The target is an AraC-type arabinose-binding/dimerisation domain-containing protein: MPTPQIVADTSELEVPPRMSGSAWQLTPPERDLDANIITLPAADEIRAHTGPDLDVLIHVLSGSGTLETAADTLDLSPGLIVWLPRRSTRRFLAGPSGLTYFSVHQRKPGLSIGSRPPLRT

The starting binder is a nanobody, numbered sequentially along its chain: EVQLVESGGGLVKPGGSLRLSCAASGFTIGYYDMAWFRQAPGKEREFVSAIAFYGDTEYADSVKGRFTISRDNAKNSLYLQMNSLRAEDTAVYYCAADPAIDYSVDEKDYEVWGQGTLVTVSS

This is the structural model for those sequences.
Amino acid sequence: MPTPQIVADTSELEVPPRMSGSAWQLTPPERDLDANIITLPAADEIRAHTGPDLDVLIHVLSGSGTLETAADTLDLSPGLIVWLPRRSTRRFLAGPSGLTYFSVHQRKPGLSIGSRPPLRT
Amino acid sequence: EVQLVESGGGLVKPGGSLRLSCAASGFTIGYYDMAWFRQAPGKEREFVSAIAFYGDTEYADSVKGRFTISRDNAKNSLYLQMNSLRAEDTAVYYCAADPAIDYSVDEKDYEVWGQGTLVTVSS
């Protein structure tokens, strides 16, 4: 039976220069959440896309950037928590010092289609 | 300009090996879930393997233990190492990418596709 444990200390997070993608991932095998710390180096982007069929919360840890939505462009700075509704469109653009944020969402099994495996189970 | 280009296909005998490559341009693959799909003549396109942006991998049952997906973010490239090839692995292999947070085995969830590379397994 799993017990509560510390899984990261974001005040001690060290991100290699020019790293892009997941700098930290929640790993306990018995979990119903997926979480990552995502980093974009300066001026890099996650191109406009439609998100998954689940809500995402993000929490900006360091740097700056913008999040373009269907309605607005939101300025991102440390401390902000942003709710990303399921199937919403978004584009991330990192500012001149990069952008690092924590991301969490529900862990869903993949689609059950013949021999296709579920997404992470 | 967003593009995926597959290479490394060819003719190989049963039991042989091939390594497929997929070079991405116009986007940084580190934020993307990536996958390989294949389509044999006369069949529907089917899932082969996926790698999430955070590194977890999945495989179709028919290729588990024989195929290995990997990525090299510094080279902005995705790979598929195919070992112990069989005649039923003959297909056009496609690289695909999606910037969604979770990878999918459903081809409809992928926005960026390559044009494919042909793998023929024949004696």

Every structure and binding effect described here is a computational prediction, not a measurement.

The first variant combines Gly26→Glu in CDR1, Phe53→Trp in CDR2, and Ala100→His and Val105→His in CDR3. Its predicted effect is to reduce binding greatly. In the starting design, Phe53 rests against target Ser22, Asn36 and Ile38, and Val105 against target Pro117. The variant cannot be placed reliably, so no single replacement can be blamed, and the starting design remains the current lead.

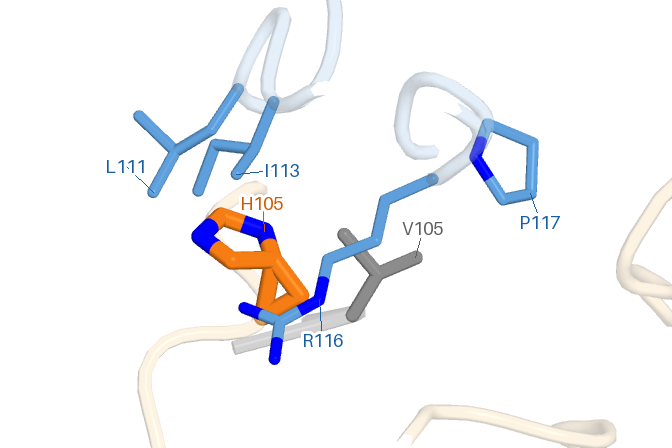
Val105→His, overlaid on the earlier pose near target Arg116 and Pro117, with the old side chain gray, the new one orange and target residues blue. Throughout, dashed lines are the polar contacts of just the one model drawn; the discussion ignores those that don't recur across predictions.

Gly30→Ser and Tyr32→Asp in CDR1 are expected to raise affinity. Both original residues only graze the target, whereas Ser30 hydrogen-bonds to target Ser20 and Asp32 forms a salt bridge with target Arg47. These complementary pairings plausibly outweigh the hydrogen bond from binder Thr28 to target Asp44, which is lost as the pose shifts. Both replacements are carried forward.

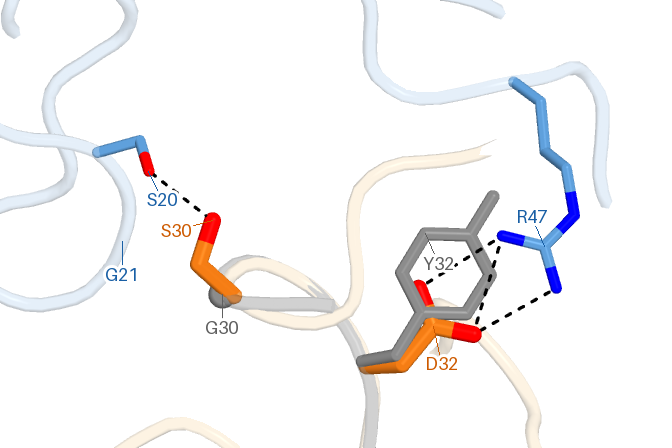
Gly30→Ser and Tyr32→Asp beside target Ser20, Gly21 and Arg47.

Pro99→Asp with Tyr103→Leu, both in CDR3, seems to hurt predicted binding severely. Asp99 keeps the proline's contacts with target Arg47 and His49 and adds a salt bridge to the arginine, while position 103 loses target Leu111. The contacts explain the drop poorly, though proline's rigidity may help shape the loop. The pair is discarded.

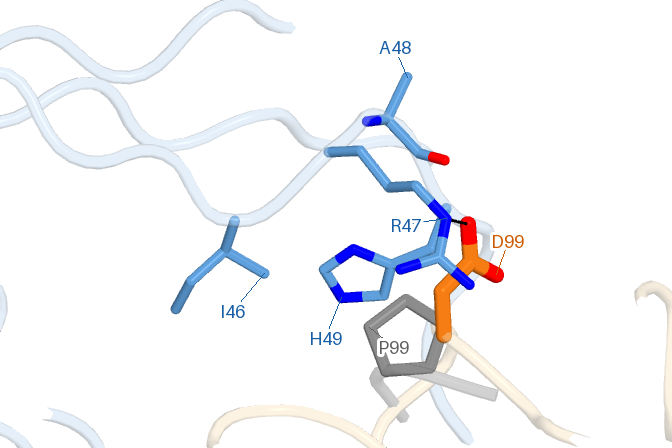
Pro99→Asp beside target Arg47 and His49.

The CDR3 variant with Asp98→Gly and Asp102→Ser should, by prediction, bind about as well as the current lead. Position 98 stays marginal. Position 102 escapes the like charge of target Asp34 and trades contact with target His105 for Lys108. Gains and losses may cancel, and neither replacement is kept.

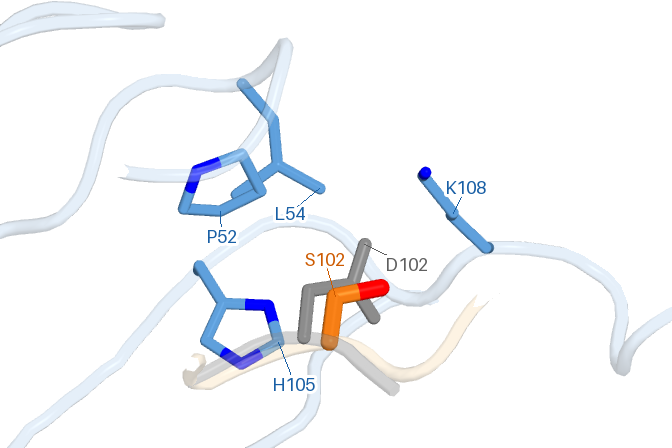
Asp102→Ser near target His105 and Lys108.

Incorporating Ile101→Ser, Tyr103→Leu, Val105→Thr and Glu111→Asp into CDR3 is predicted to boost affinity. Ser101 exchanges packing against target Val56 and His105 for a hydrogen bond to that histidine, and Asp111 gains a salt bridge to target Arg47. Binder positions 103 and 105 largely withdraw from target Leu111, while the shifted pose brings binder Tyr31 onto target Ile38. The polar pairings may drive the gain, but none is tested alone. This variant becomes the current lead.

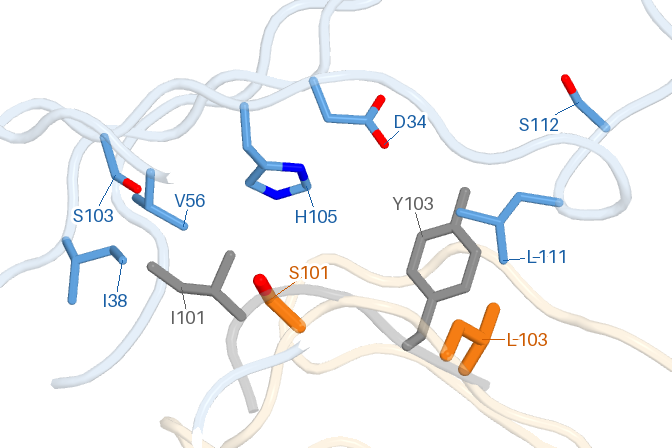
Ile101→Ser and Tyr103→Leu near target Val56, His105 and Leu111.

For Phe27→Pro in CDR1, Phe53→Tyr in CDR2, and Asp106→Pro and Asp109→Ile in CDR3, the prediction is much worse binding. Tyr53 adds a hydrogen bond to target Asn36, but Pro27 gives up packing against target Arg47, and Ile109 trades a salt bridge with target Arg87 for contact with Pro118. Two new prolines may also distort the loops. The set is dropped.

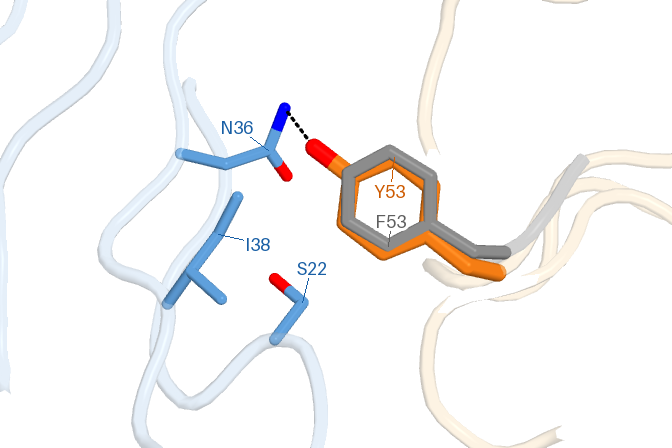
Phe53→Tyr against target Ser22, Asn36 and Ile38.

The next variant carries Ser30→His and Tyr31→Gln in CDR1, Thr57→Leu in CDR2 and Ala97→Gln in CDR3. Its computed effect is to reduce binding sharply, and it is rejected. In the current lead, Ser30 bonds to target Ser20, while Tyr31 lies against target Ser20, Gly21, Ile38, Leu40 and Ile46 and hydrogen-bonds to Asp44. Disrupting this cluster is a plausible cause, although the variant has no dependable pose to inspect.

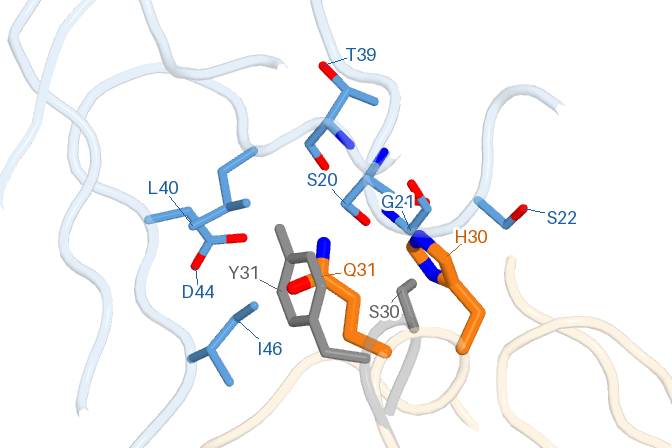
Tyr31→Gln and Ser30→His, overlaid on the earlier pose near target Ser20, Leu40 and Asp44.

Phe53→Leu and Asp56→Thr in CDR2 are expected to lower affinity. The smaller leucine retains target Ser22 but loses Asn36 and Ile38, and neutral threonine forfeits salt bridges to target Arg31 and Arg107. Either loss could account for the decline, and the current lead stands.

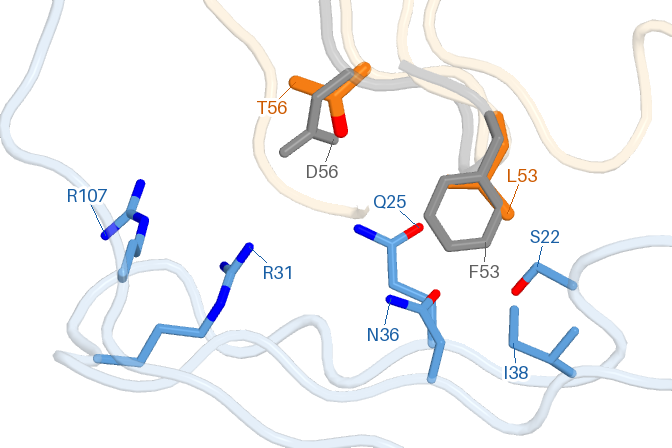
Phe53→Leu and Asp56→Thr near target Ser22, Arg31, Ile38 and Arg107.

Combining Tyr31→Trp, Tyr54→Lys, Glu58→Asp and Pro99→Leu, across all three CDRs, seems to hurt predicted binding badly. No reliable pose emerges, and the variant is set aside. Tryptophan may be too bulky for the Tyr31 site, and lysine removes a ring that lay against target Gln25 and Asn36, but the causes cannot be separated.

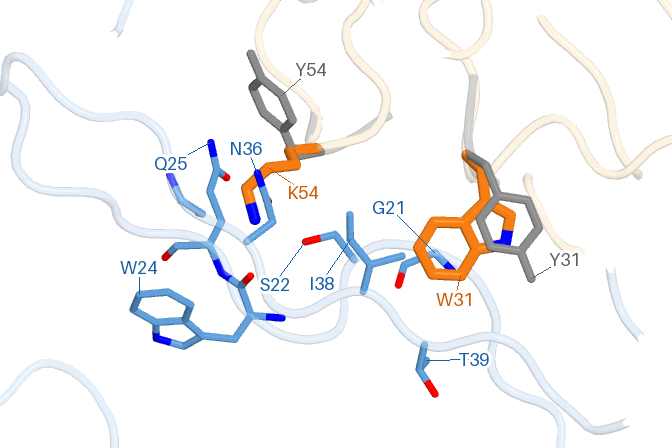
Tyr31→Trp and Tyr54→Lys, overlaid on the earlier pose near target Gln25, Asn36 and Ile38.

The variant with Tyr31→Asn, Phe53→Trp, Asp102→Gly and Asp111→Glu, again spanning the CDRs, is modelled to bind far less avidly than the current lead. Asn31 hydrogen-bonds to target Ser20, Asp44 and the Glu45 backbone, yet lacks the ring's packing. Trp53 loses target Ser22 and Asn36, and binder positions 102 and 111 lose salt bridges to target Lys108 and Arg47, respectively. Extra hydrogen bonds apparently fail to compensate, and nothing is retained.

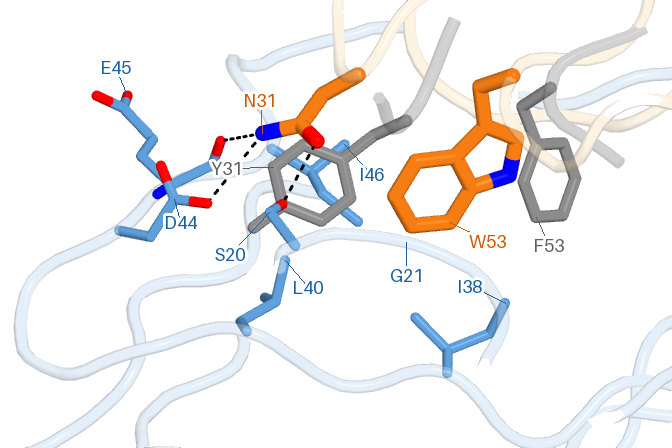
Tyr31→Asn and Phe53→Trp near target Ser20, Ile38 and Asp44.

Incorporating Tyr31→His and Asp32→Tyr in CDR1, with Leu103→Tyr and Tyr110→Phe in CDR3, is predicted to reduce affinity greatly. His31 keeps the hydrogen bond to target Asp44 but misses Ile38. Tyr32 bonds to the backbone of target Arg47 in place of the salt bridge. Reduced packing and lost charge pairing may both contribute, and the current lead is unchanged.

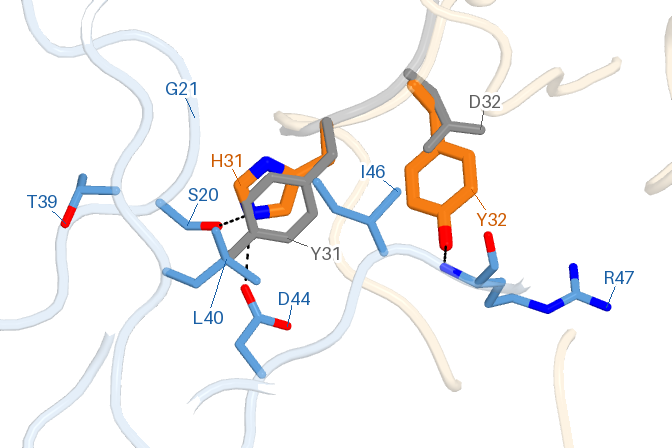
Tyr31→His and Asp32→Tyr near target Asp44, Ile46 and Arg47.

For Tyr31→His and Leu103→Tyr alone, the forecast is much weaker binding. Binder Asp32 is preserved here, so the decline does not require its loss. His31 again misses target Ile38, Tyr103 meets target Ser112, and binder Asp56 loses both salt bridges. The smaller, more polar histidine probably suits the hydrophobic patch less well. The pair is not adopted.

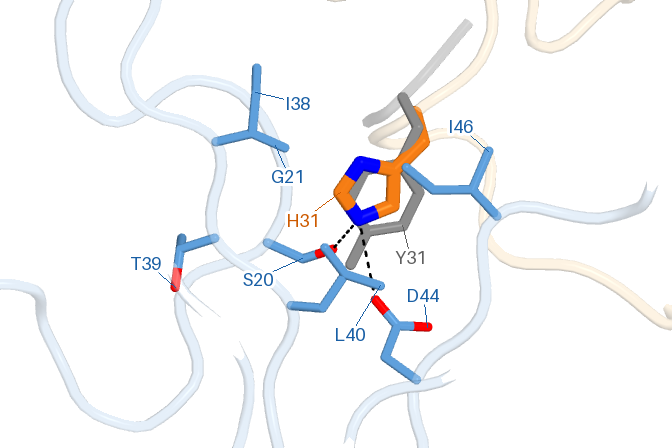
Tyr31→His among target Ile38, Leu40, Asp44 and Ile46.

Another variant pairs Asp56→Glu in CDR2 with Val112→Trp in CDR3. Its predicted effect is to improve binding. Glu56 maintains the salt bridges to target Arg31 and Arg107, despite approaching target Asp34. Trp112 lies against target Arg47, which valine scarcely reached, while binder Asp111 loses its bridge to that residue. A broad aromatic face suits arginine and may explain the gain, although the replacements are not tested separately. Both enter the current lead.

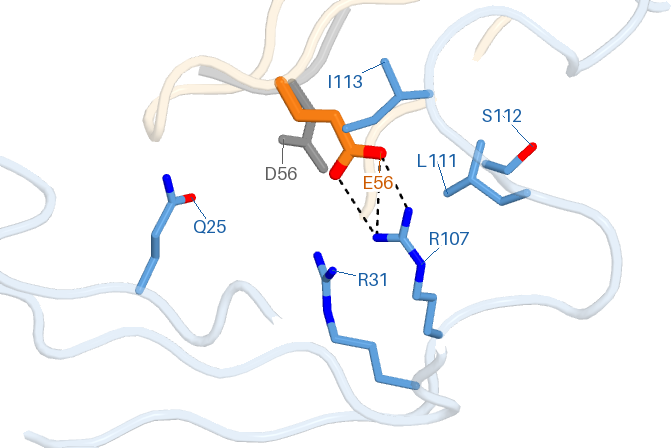
Asp56→Glu near target Arg31 and Arg107.

Thr28→Glu in CDR1, Tyr54→Phe in CDR2, and Asp98→Glu and Thr105→Asn in CDR3 are expected to lower affinity. Phe54 still contacts target Gln25 and Asn36 and adds Ile113, but the backbone hydrogen bond to Gln25 disappears. The other three positions make little or no contact before or after, so that bond offers only a tentative explanation. The variant is discarded.

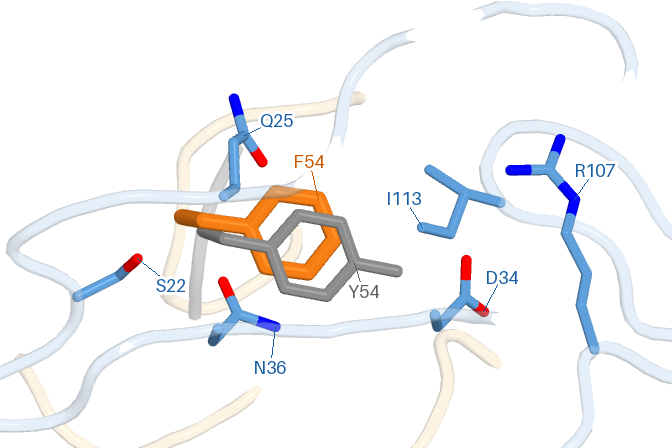
Tyr54→Phe near target Gln25, Asn36 and Ile113.

Tyr31→Phe in CDR1 with Thr105→Ser in CDR3 seems to hurt predicted binding severely. Phe31 preserves the hydrophobic packing but, lacking a hydroxyl, loses the hydrogen bond to target Asp44, and the pose shifts. Since binder position 105 hardly meets the target in either form, the missing hydroxyl is the likelier cause. Neither replacement is kept.

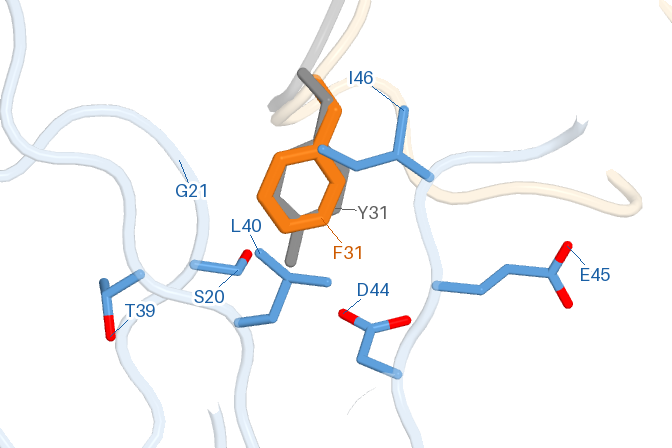
Tyr31→Phe beside target Leu40, Asp44 and Ile46.

The variant with Tyr31→His in CDR1 and Glu56→Gln in CDR2 should, by computation, bind far less avidly than the current lead. His31 bonds to target Ser20 and Asp44, but its packing shrinks to Leu40 and Ile46. Gln56, similar to glutamate in size but uncharged, loses the bridges to target Arg31 and Arg107. Both losses may contribute, and the pair is rejected.

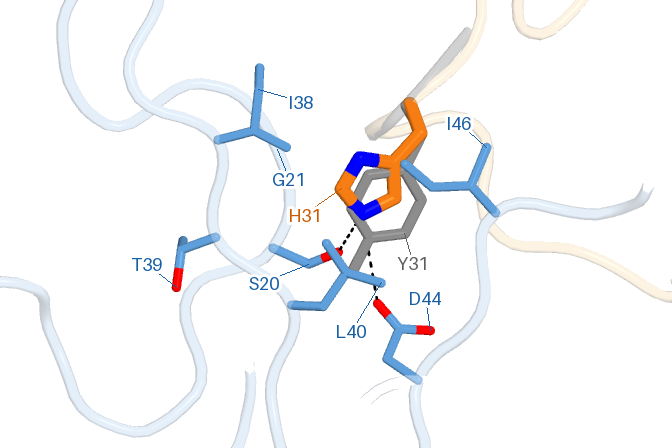
Tyr31→His near target Ser20, Ile38, Leu40 and Asp44.

Incorporating Phe53→Tyr and Tyr54→Ala into CDR2 is predicted to reduce affinity steeply. The variant has no trustworthy pose and is dropped. Alanine removes the ring that covered target Gln25 and Asn36, and a hydroxyl at binder position 53 may fit poorly near target Ile38, but both explanations are conjectural.

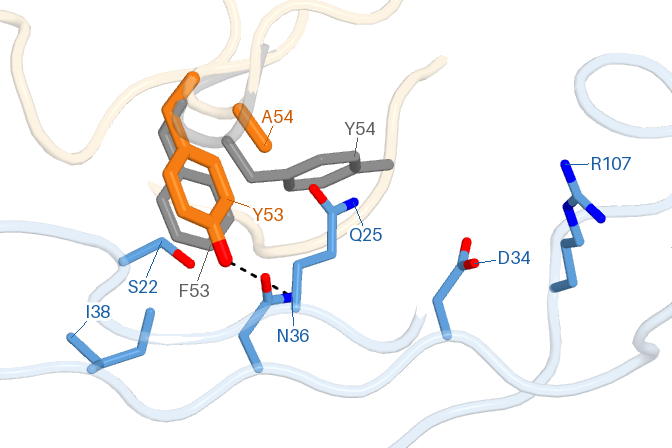
Phe53→Tyr and Tyr54→Ala with target Gln25, Asn36 and Ile38.

The best design overall carries Gly30→Ser, Tyr32→Asp, Asp56→Glu, Ile101→Ser, Tyr103→Leu, Val105→Thr, Glu111→Asp and Val112→Trp. It has a confidently modelled interface and is predicted to bind far better than the starting nanobody.

Its sequence is: EVQLVESGGGLVKPGGSLRLSCAASGFTISYDDMAWFRQAPGKEREFVSAIAFYGETEYADSVKGRFTISRDNAKNSLYLQMNSLRAEDTAVYYCAADPASDLSTDEKDYDWWGQGTLVTVSS

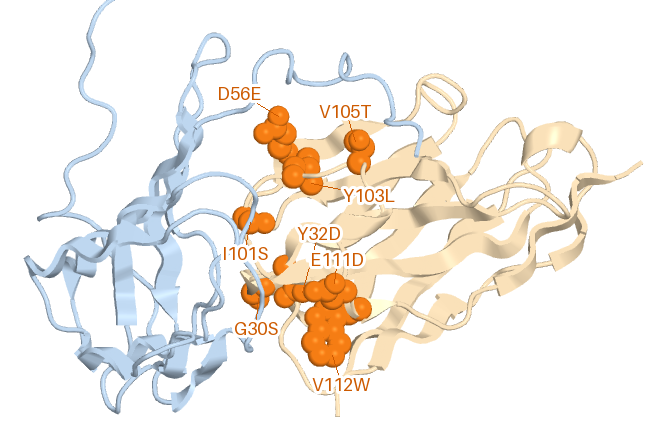
The final complex, with the target pale blue, the binder pale orange and side chains that differ from the start as orange spheres.

Against this target, the predictions favor tyrosine at binder position 31, where the ring covers target Ile38, Leu40 and Ile46 and the hydroxyl reaches Asp44. They also favor the aromatic pair Phe53 and Tyr54 over the target strands around Asn36, and an acidic side chain at binder position 56 facing target Arg31 and Arg107. Target Arg47 is best served by the charge of binder Asp32 together with packing from Phe27, Pro99 and Trp112. Small polar residues at binder positions 30 and 101 supply hydrogen bonds to target Ser20 and His105, the latter through the backbone in the final model.

The predictions disfavor replacing binder Tyr31, Phe53, Tyr54 or Pro99, or neutralizing position 56. Every variant that does so fares worse, even when it gains a hydrogen bond or salt bridge, although each of these replacements is tested only alongside others.